Designing a nanobody against a clostridial barstar domain-containing protein

The starting design is a 124-residue nanobody (VHH) that sits against a largely helical face of a barstar (barnase inhibitor) domain-containing protein from Clostridia. All structures and outcomes here are computed predictions, not measurements.

Target sequence: MVLRCFSAPDEKVNLCFYPCSCGTGPGDHDTYCQESLCIYDTDYTKLLLSYLESEFPEFDVCWDNRIPAGTWNIIIQKIENDMSHIHFDDTVFDFYSRFISWIADALEQEDMIIVKGNQ

Starting design: EVQLVESGGGLVQPGGSLRLSCAASGFKFSKSDMSWVRQAPGKGLEWVAVITAYRGITDYVDSVKGRFTISRDNAKKSLYLQMNSLRAEDTAVYYCARPSPLDPDRRDPRNTVRGQGTLVTVSS

Predicted starting complex, target first:
Amino acid sequence: MVLRCFSAPDEKVNLCFYPCSCGTGPGDHDTYCQESLCIYDTDYTKLLLSYLESEFPEFDVCWDNRIPAGTWNIIIQKIENDMSHIHFDDTVFDFYSRFISWIADALEQEDMIIVKGNQ
Amino acid sequence: EVQLVESGGGLVQPGGSLRLSCAASGFKFSKSDMSWVRQAPGKGLEWVAVITAYRGITDYVDSVKGRFTISRDNAKKSLYLQMNSLRAEDTAVYYCARPSPLDPDRRDPRNTVRGQGTLVTVSS
């Protein structure tokens, strides 16, 4: 499933967000219980990367980024604070509102969301 | 598990008022847009109103504008619909609904998680 703000319909470069029960031991692997969310380059670069990189310093669009629920809660709180103090265009405000709702819903069922780029 | 429990329905005369309530649990209510949808006897689902999680922005189907008011109380995890100047065509089962955050329309009544509903009958 895709969430858009500014990205063109034919854009190809994306990040996808996978709620999971992630394995931590030998032979463990991730279990994906929900559909992923995908966000295209223009949108994630302009709107999300600064939040992700601030709270998860090892974040890299080229790797699997295993971001636990505690870190997501801080990311959401920072976005919510900015929504209260910064005048965002209505489309950007709507994008953040929908993104937060999706992340929060996913974290009711899972303790991690993996972020993967297609680069 | 998401649970939505509606209450406050009943029989009311035309021109009367009712207040519907919905108790929500099993999700982050304060971060979710919420809506009311209804189903008149023998008809399909109809979106009625929406209220956003942030700034409390509201919108309504044209047939109820000026008569119905959607509101929410995040501390009580509750959604409300104040219905005034009720008409016979408002007779329906009313559902508290959580729209998908990924639905670009937000107003698709079928793309929602809904409770069991509460019956509102407007009749003399």

Numbering is sequential along each chain, not by an antibody scheme. In CDR1, the binder's Lys28 and Lys31 form salt bridges with target Glu108 and Glu80, respectively. In CDR2, Tyr54 and Arg55 lie against target Phe93. In CDR3, Pro101 and Leu102 meet target Trp102, while Arg98 and Arg106 pair with target Asp105 and Asp94. Both chains have an Arg98. Every swap is in the binder, and each round is compared with the working design, the best so far.

1. Are isoleucine in place of Arg55 and glutamine in place of Pro101 tolerated without loss of affinity? Prediction: No, modelled affinity falls sharply, and neither swap is kept. In the working design, Arg55 rests on target Phe93, while Pro101 fits against target Arg98, Ser101 and Trp102 and makes a backbone hydrogen bond to that arginine. The variant has no reliable pose. Losing proline's rigid ring may loosen CDR3, and branched isoleucine may lack arginine's reach.

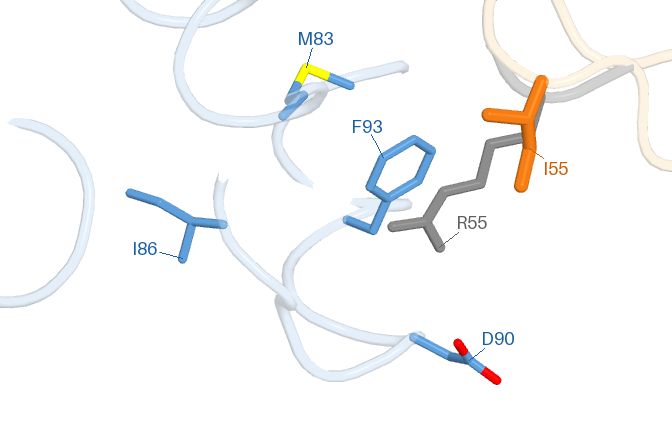
Isoleucine (orange) in place of Arg55 (gray), overlaid on the earlier pose, with target Met83, Asp90 and Phe93 in blue. The close-ups each come from a single predicted structure, whose polar contacts are dashed; the text goes by what most predictions agree on, which may be fewer bonds.

2. Is binding impaired by arginine in place of Lys31 and proline in place of Asp103? Prediction: Not at all; computed binding is enhanced, and both swaps enter the working design. Arg31 keeps lysine's contacts with target Glu80, Ile100 and Ser101, and trades Ala104 for Ile76. Pro103 gives up a backbone hydrogen bond to target Arg98 and touches target Leu3. Elsewhere, binder Arg98 gains a salt bridge to target Glu108, while binder Lys28 and Pro104 each lose a contact. Arginine's reach or a stiffer loop could account for the gain.

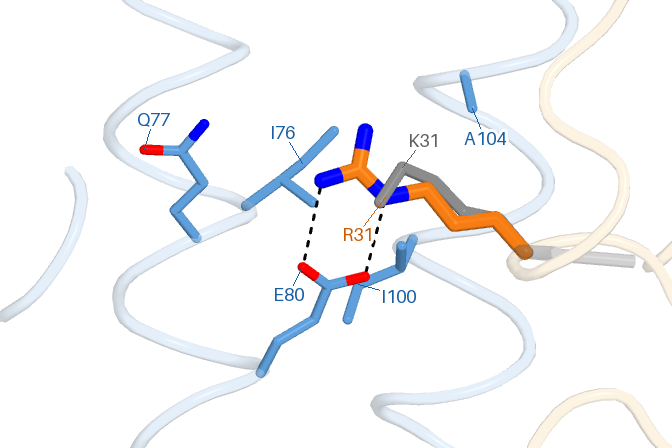
Arginine in place of Lys31, near target Ile76, Glu80 and Ile100.

3. Would passing over proline in place of Arg98 and isoleucine in place of Leu102 mean missing a better binder? Prediction: No, expected binding declines steeply, so both are dropped. Binder Arg98 bridges target Asp105 and Glu108, and Leu102 nestles among target Met1, Leu37 and Trp102. The variant cannot be placed with confidence. Proline cannot form those salt bridges, and isoleucine's branching near the backbone may fit the hydrophobic patch poorly.

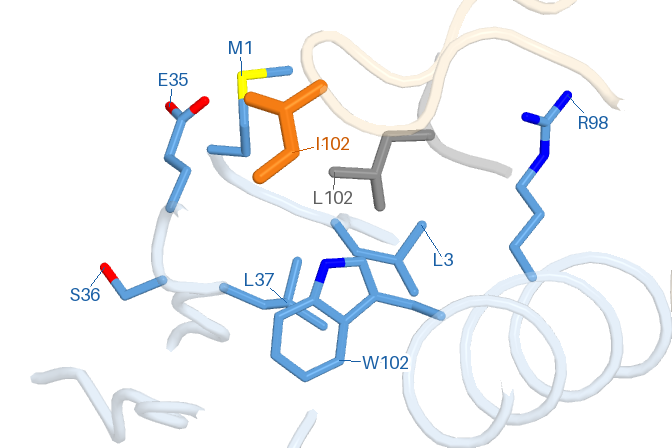
Isoleucine in place of Leu102, overlaid on the earlier pose near target Met1, Leu37 and Trp102.

4. Up, down or flat: binding with lysine in place of Arg31 and glycine in place of Pro103? Prediction: Down, so the working design stands. Lys31 still pairs with target Glu80 but touches Ala104 instead of Ile76. Gly103 exchanges the contact with target Leu3 for a backbone hydrogen bond to target Arg98. Salt bridges from binder Arg55 to target Asp90 and from binder Arg98 to target Glu108 disappear. The swaps largely undo round 2, and either may be responsible.

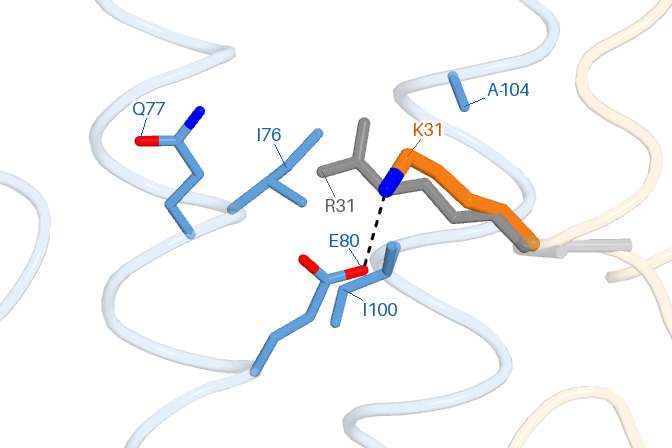
Lysine in place of Arg31, near target Ile76, Glu80 and Ala104.

5. Is the variant with alanine in place of Ser32 and tyrosine in place of Leu102 a stronger binder? Prediction: No, it is modelled as far weaker and is set aside. Ser32 only grazes target Ser101, whereas Leu102 sits against target Met1, Leu37 and Trp102. Tyrosine may be too bulky there, though with two swaps and no dependable pose, that remains an inference.

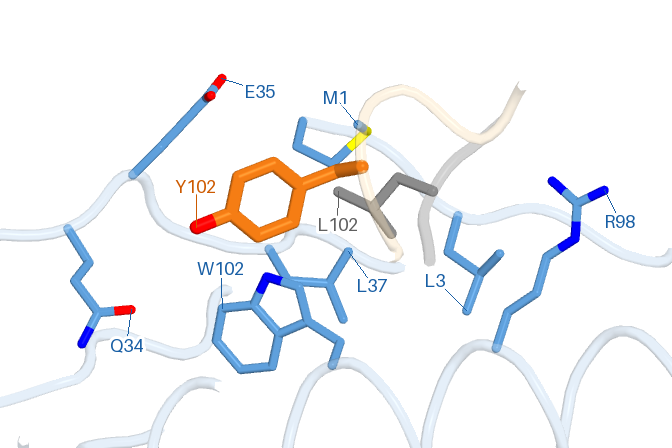
Tyrosine in place of Leu102, near target Met1, Leu37 and Trp102.

6. What is the expected effect on binding of threonine in place of Arg31 and tryptophan in place of Arg106? Prediction: Binding is expected to diminish greatly, and both arginines stay. Arg31 pairs with target Glu80, and Arg106 with target Asp94. No clear pose emerges for the variant. Tryptophan would remove a positive charge close to target Arg98, but neither new side chain can supply a salt bridge.

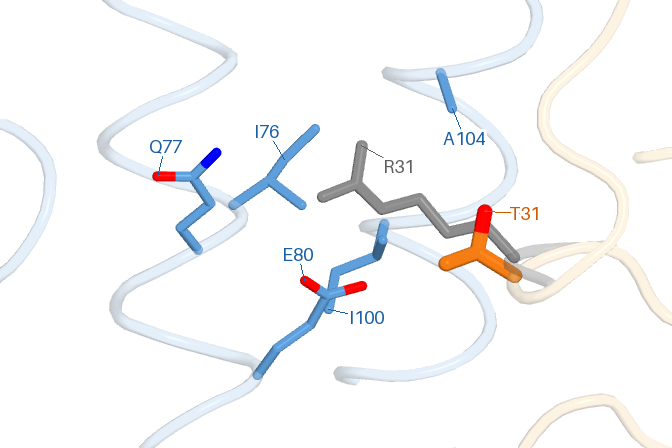
Threonine in place of Arg31, overlaid on the earlier pose near target Ile76, Glu80 and Ile100.

7. Can the design take arginine in place of Phe27 and glutamine in place of Pro101 without losing affinity? Prediction: No, much of the computed affinity is lost, and the pair is discarded. Phe27 leans on target Glu108, and Pro101 on target Ser101 and Trp102; their replacements cannot be located reliably. Glutamine at 101 again accompanies a large loss, which suggests that the proline matters without isolating it.

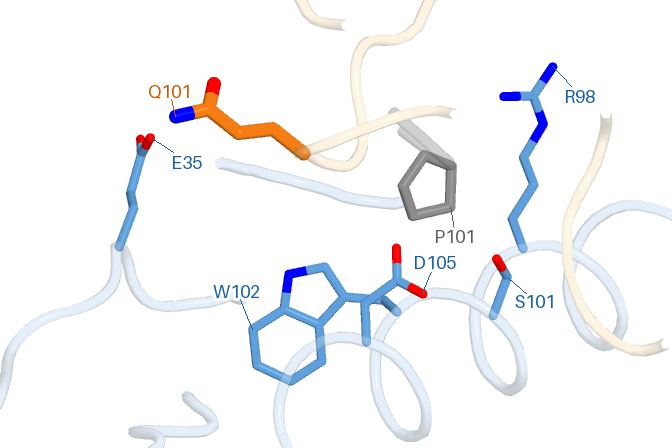
Glutamine in place of Pro101, overlaid on the earlier pose near target Arg98, Ser101 and Trp102.

8. Is binding impaired by glutamate in place of Arg31 and tryptophan in place of Arg55? Prediction: Yes, severely in the model, so the working design is unchanged. These arginines pair with target Glu80 and Asp90, respectively. The variant's pose is uncertain, but glutamate would probably be repelled by Glu80, and tryptophan offers Asp90 no opposite charge.

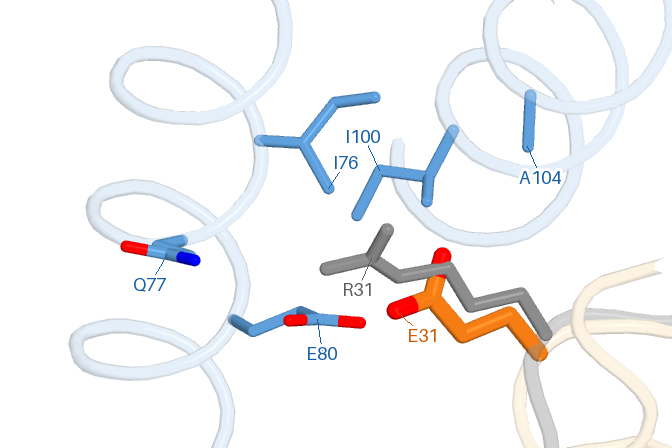
Glutamate in place of Arg31, overlaid on the earlier pose near target Ile76, Glu80 and Ile100.

9. Would passing over glycine in place of Phe27 and threonine in place of Lys28 mean missing a better binder? Prediction: Yes, this variant is expected to bind better, and both swaps are carried forward. Beforehand, Phe27 rests on target Glu108, which Lys28 by now scarcely reaches. Afterward, Gly27 and Thr28 both make backbone hydrogen bonds to Glu108, and Thr28 touches target Ala104. Smaller side chains may let the CDR1 backbone approach the helix.

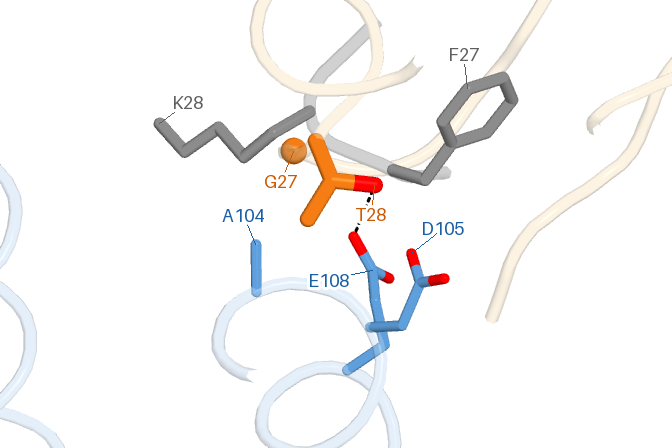
Threonine in place of Lys28 and glycine in place of Phe27, near target Ala104, Asp105 and Glu108.

10. Up, down or flat: binding with asparagine in place of Asp33 and threonine in place of Arg55? Prediction: Far down, and neither swap is retained. Asp33 only brushes target Ser97, while Arg55 engages target Asp90 and Phe93. There is no trustworthy pose to compare. Short, neutral threonine probably cannot replace arginine's contacts, though the swap at 33 may also contribute.

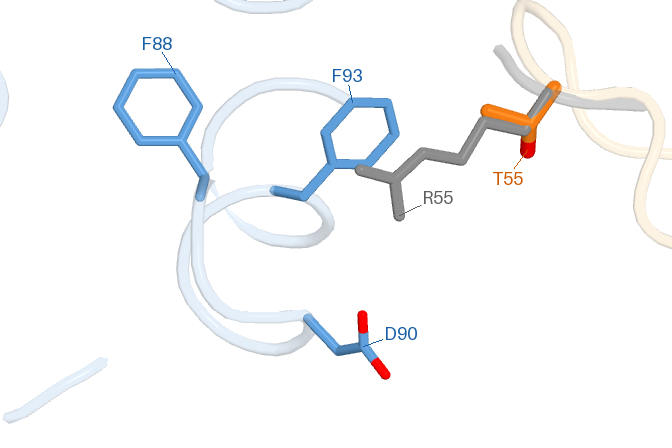
Threonine in place of Arg55, overlaid on the earlier pose near target Phe88, Asp90 and Phe93.

11. In brief, how should aspartate in place of Ser32 and asparagine in place of Tyr54 affect binding? Prediction: They are expected to weaken it greatly, and both are dropped. Tyr54 hydrogen-bonds to target Glu80 and lies against Met83, Phe93 and Ser97, a surface that asparagine seems too small to cover. Ser32 lightly touches target Ser101 and Asp105, so aspartate could meet repulsion. The variant gives no firm pose for checking either idea.

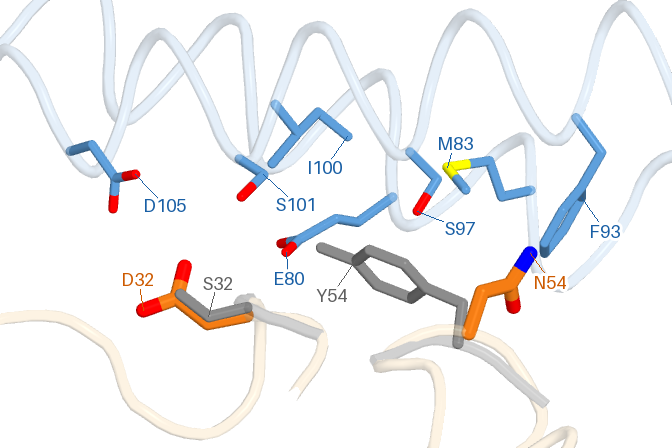
Asparagine in place of Tyr54 and aspartate in place of Ser32, overlaid on the earlier pose near target Glu80, Phe93 and Asp105.

12. Is the variant with glycine in place of Arg31 and asparagine in place of Arg106 a stronger binder? Prediction: No, it is computed to be much weaker and is not kept. Its placement is unresolved, but glycine removes the side chain that meets target Ile76, Glu80, Ile100 and Ala104, and asparagine cannot keep the salt bridge to target Asp94. As in round 6, at least one of these arginines appears important.

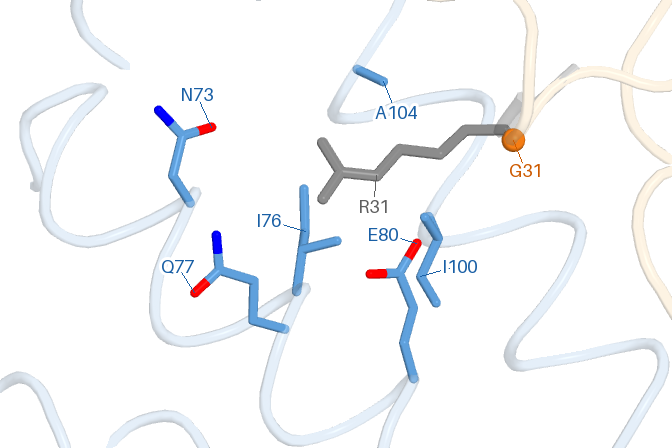
Glycine in place of Arg31, overlaid on the earlier pose near target Ile76, Glu80 and Ile100.

13. Are leucine in place of Ser32 and asparagine in place of Tyr54 tolerated without loss of affinity? Prediction: No, modelled affinity drops steeply, and the working design stands. As in round 11, the ring that covers target Met83 and Phe93 is gone and no convincing pose remains. The shared swap points toward Tyr54, although leucine could also crowd target Ser101 and Asp105.

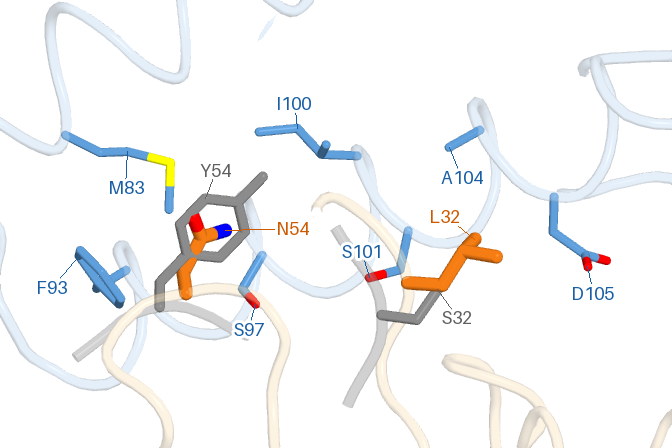
Asparagine in place of Tyr54 and leucine in place of Ser32, near target Met83, Phe93 and Ser101.

14. Is binding impaired by lysine in place of Arg31 and isoleucine in place of Leu102? Prediction: Yes, expected binding suffers badly, and both swaps are discarded. Arg31 pairs with target Glu80, and Leu102 contacts target Met1, Leu3, Leu37 and Trp102. Both swaps are conservative, yet the variant has no reliable pose. Because Lys31 keeps the salt bridge in earlier designs, isoleucine's shape is the likelier cause, though it is not tested alone.

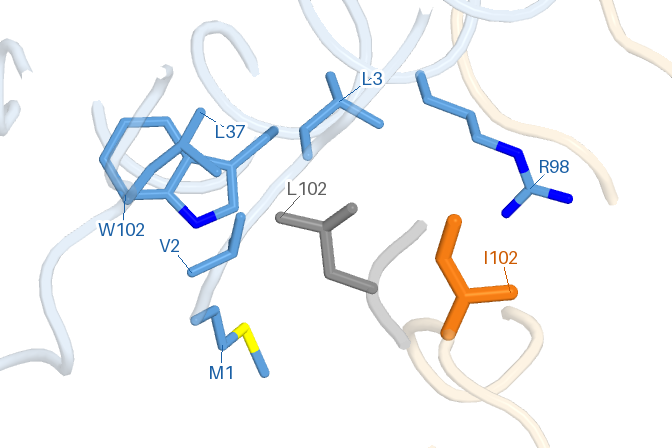
Isoleucine in place of Leu102, overlaid on the earlier pose near target Met1, Leu3, Leu37 and Trp102.

15. Would passing over glutamate in place of Pro103 and tyrosine in place of Arg110 mean missing a better binder? Prediction: Yes, modelled binding improves, and both swaps are kept. Pro103 only skims target Arg98, whereas Glu103 makes a backbone hydrogen bond to it. Neither residue at 110 touches the target steadily, and binder Arg31 loses contact with target Ile76. Glutamate's charge may suit the nearby arginine, but aspartate and glycine make the same bond in less favored designs, so the contacts do not fully explain the gain.

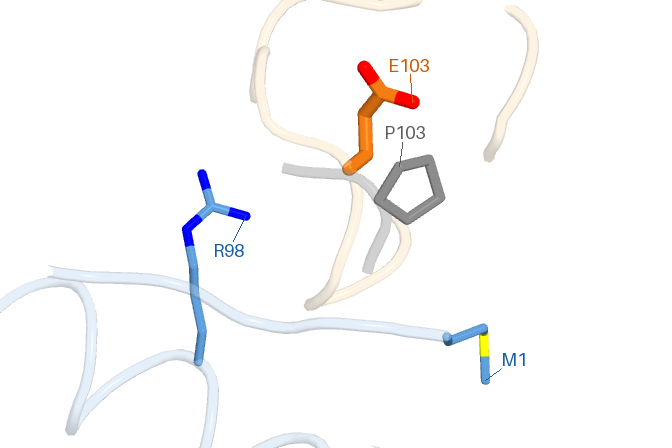
Glutamate in place of Pro103, near target Met1 and Arg98.

The best design overall is that of round 15, which differs from the start by Gly27, Thr28, Arg31, Glu103 and Tyr110. It is predicted to bind far better than the starting design, and its interface is modelled with confidence.

Final design: EVQLVESGGGLVQPGGSLRLSCAASGGTFSRSDMSWVRQAPGKGLEWVAVITAYRGITDYVDSVKGRFTISRDNAKKSLYLQMNSLRAEDTAVYYCARPSPLEPDRRDPYNTVRGQGTLVTVSS

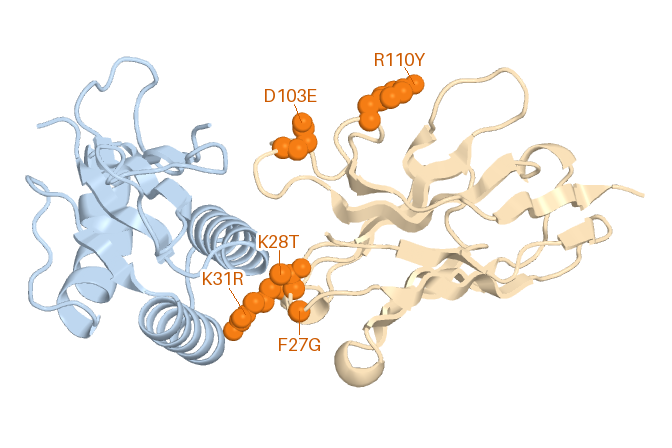
The final complex, with the target pale blue, the binder pale orange and side chains that differ from the start as orange spheres.

For this target, the predictions favor a binder that covers two hydrophobic patches and pairs with the acidic residues around them. Aromatic Tyr54 covers target Met83 and Phe93, with long-chained Arg55 alongside. Rigid Pro101 and aliphatic Leu102 cover the patch around target Trp102. Arginines at binder positions 31, 98 and 106 pair with target Glu80, Asp105 and Asp94, respectively. Small residues are favored together at 27 and 28, near target Glu108, while position 103 accepts varied side chains.

The predictions argue against removing or reversing those positive charges, shrinking Tyr54, putting glutamine at 101, or replacing Leu102 with tyrosine or even isoleucine. Because the swaps come in pairs, each preference for a single position remains an inference.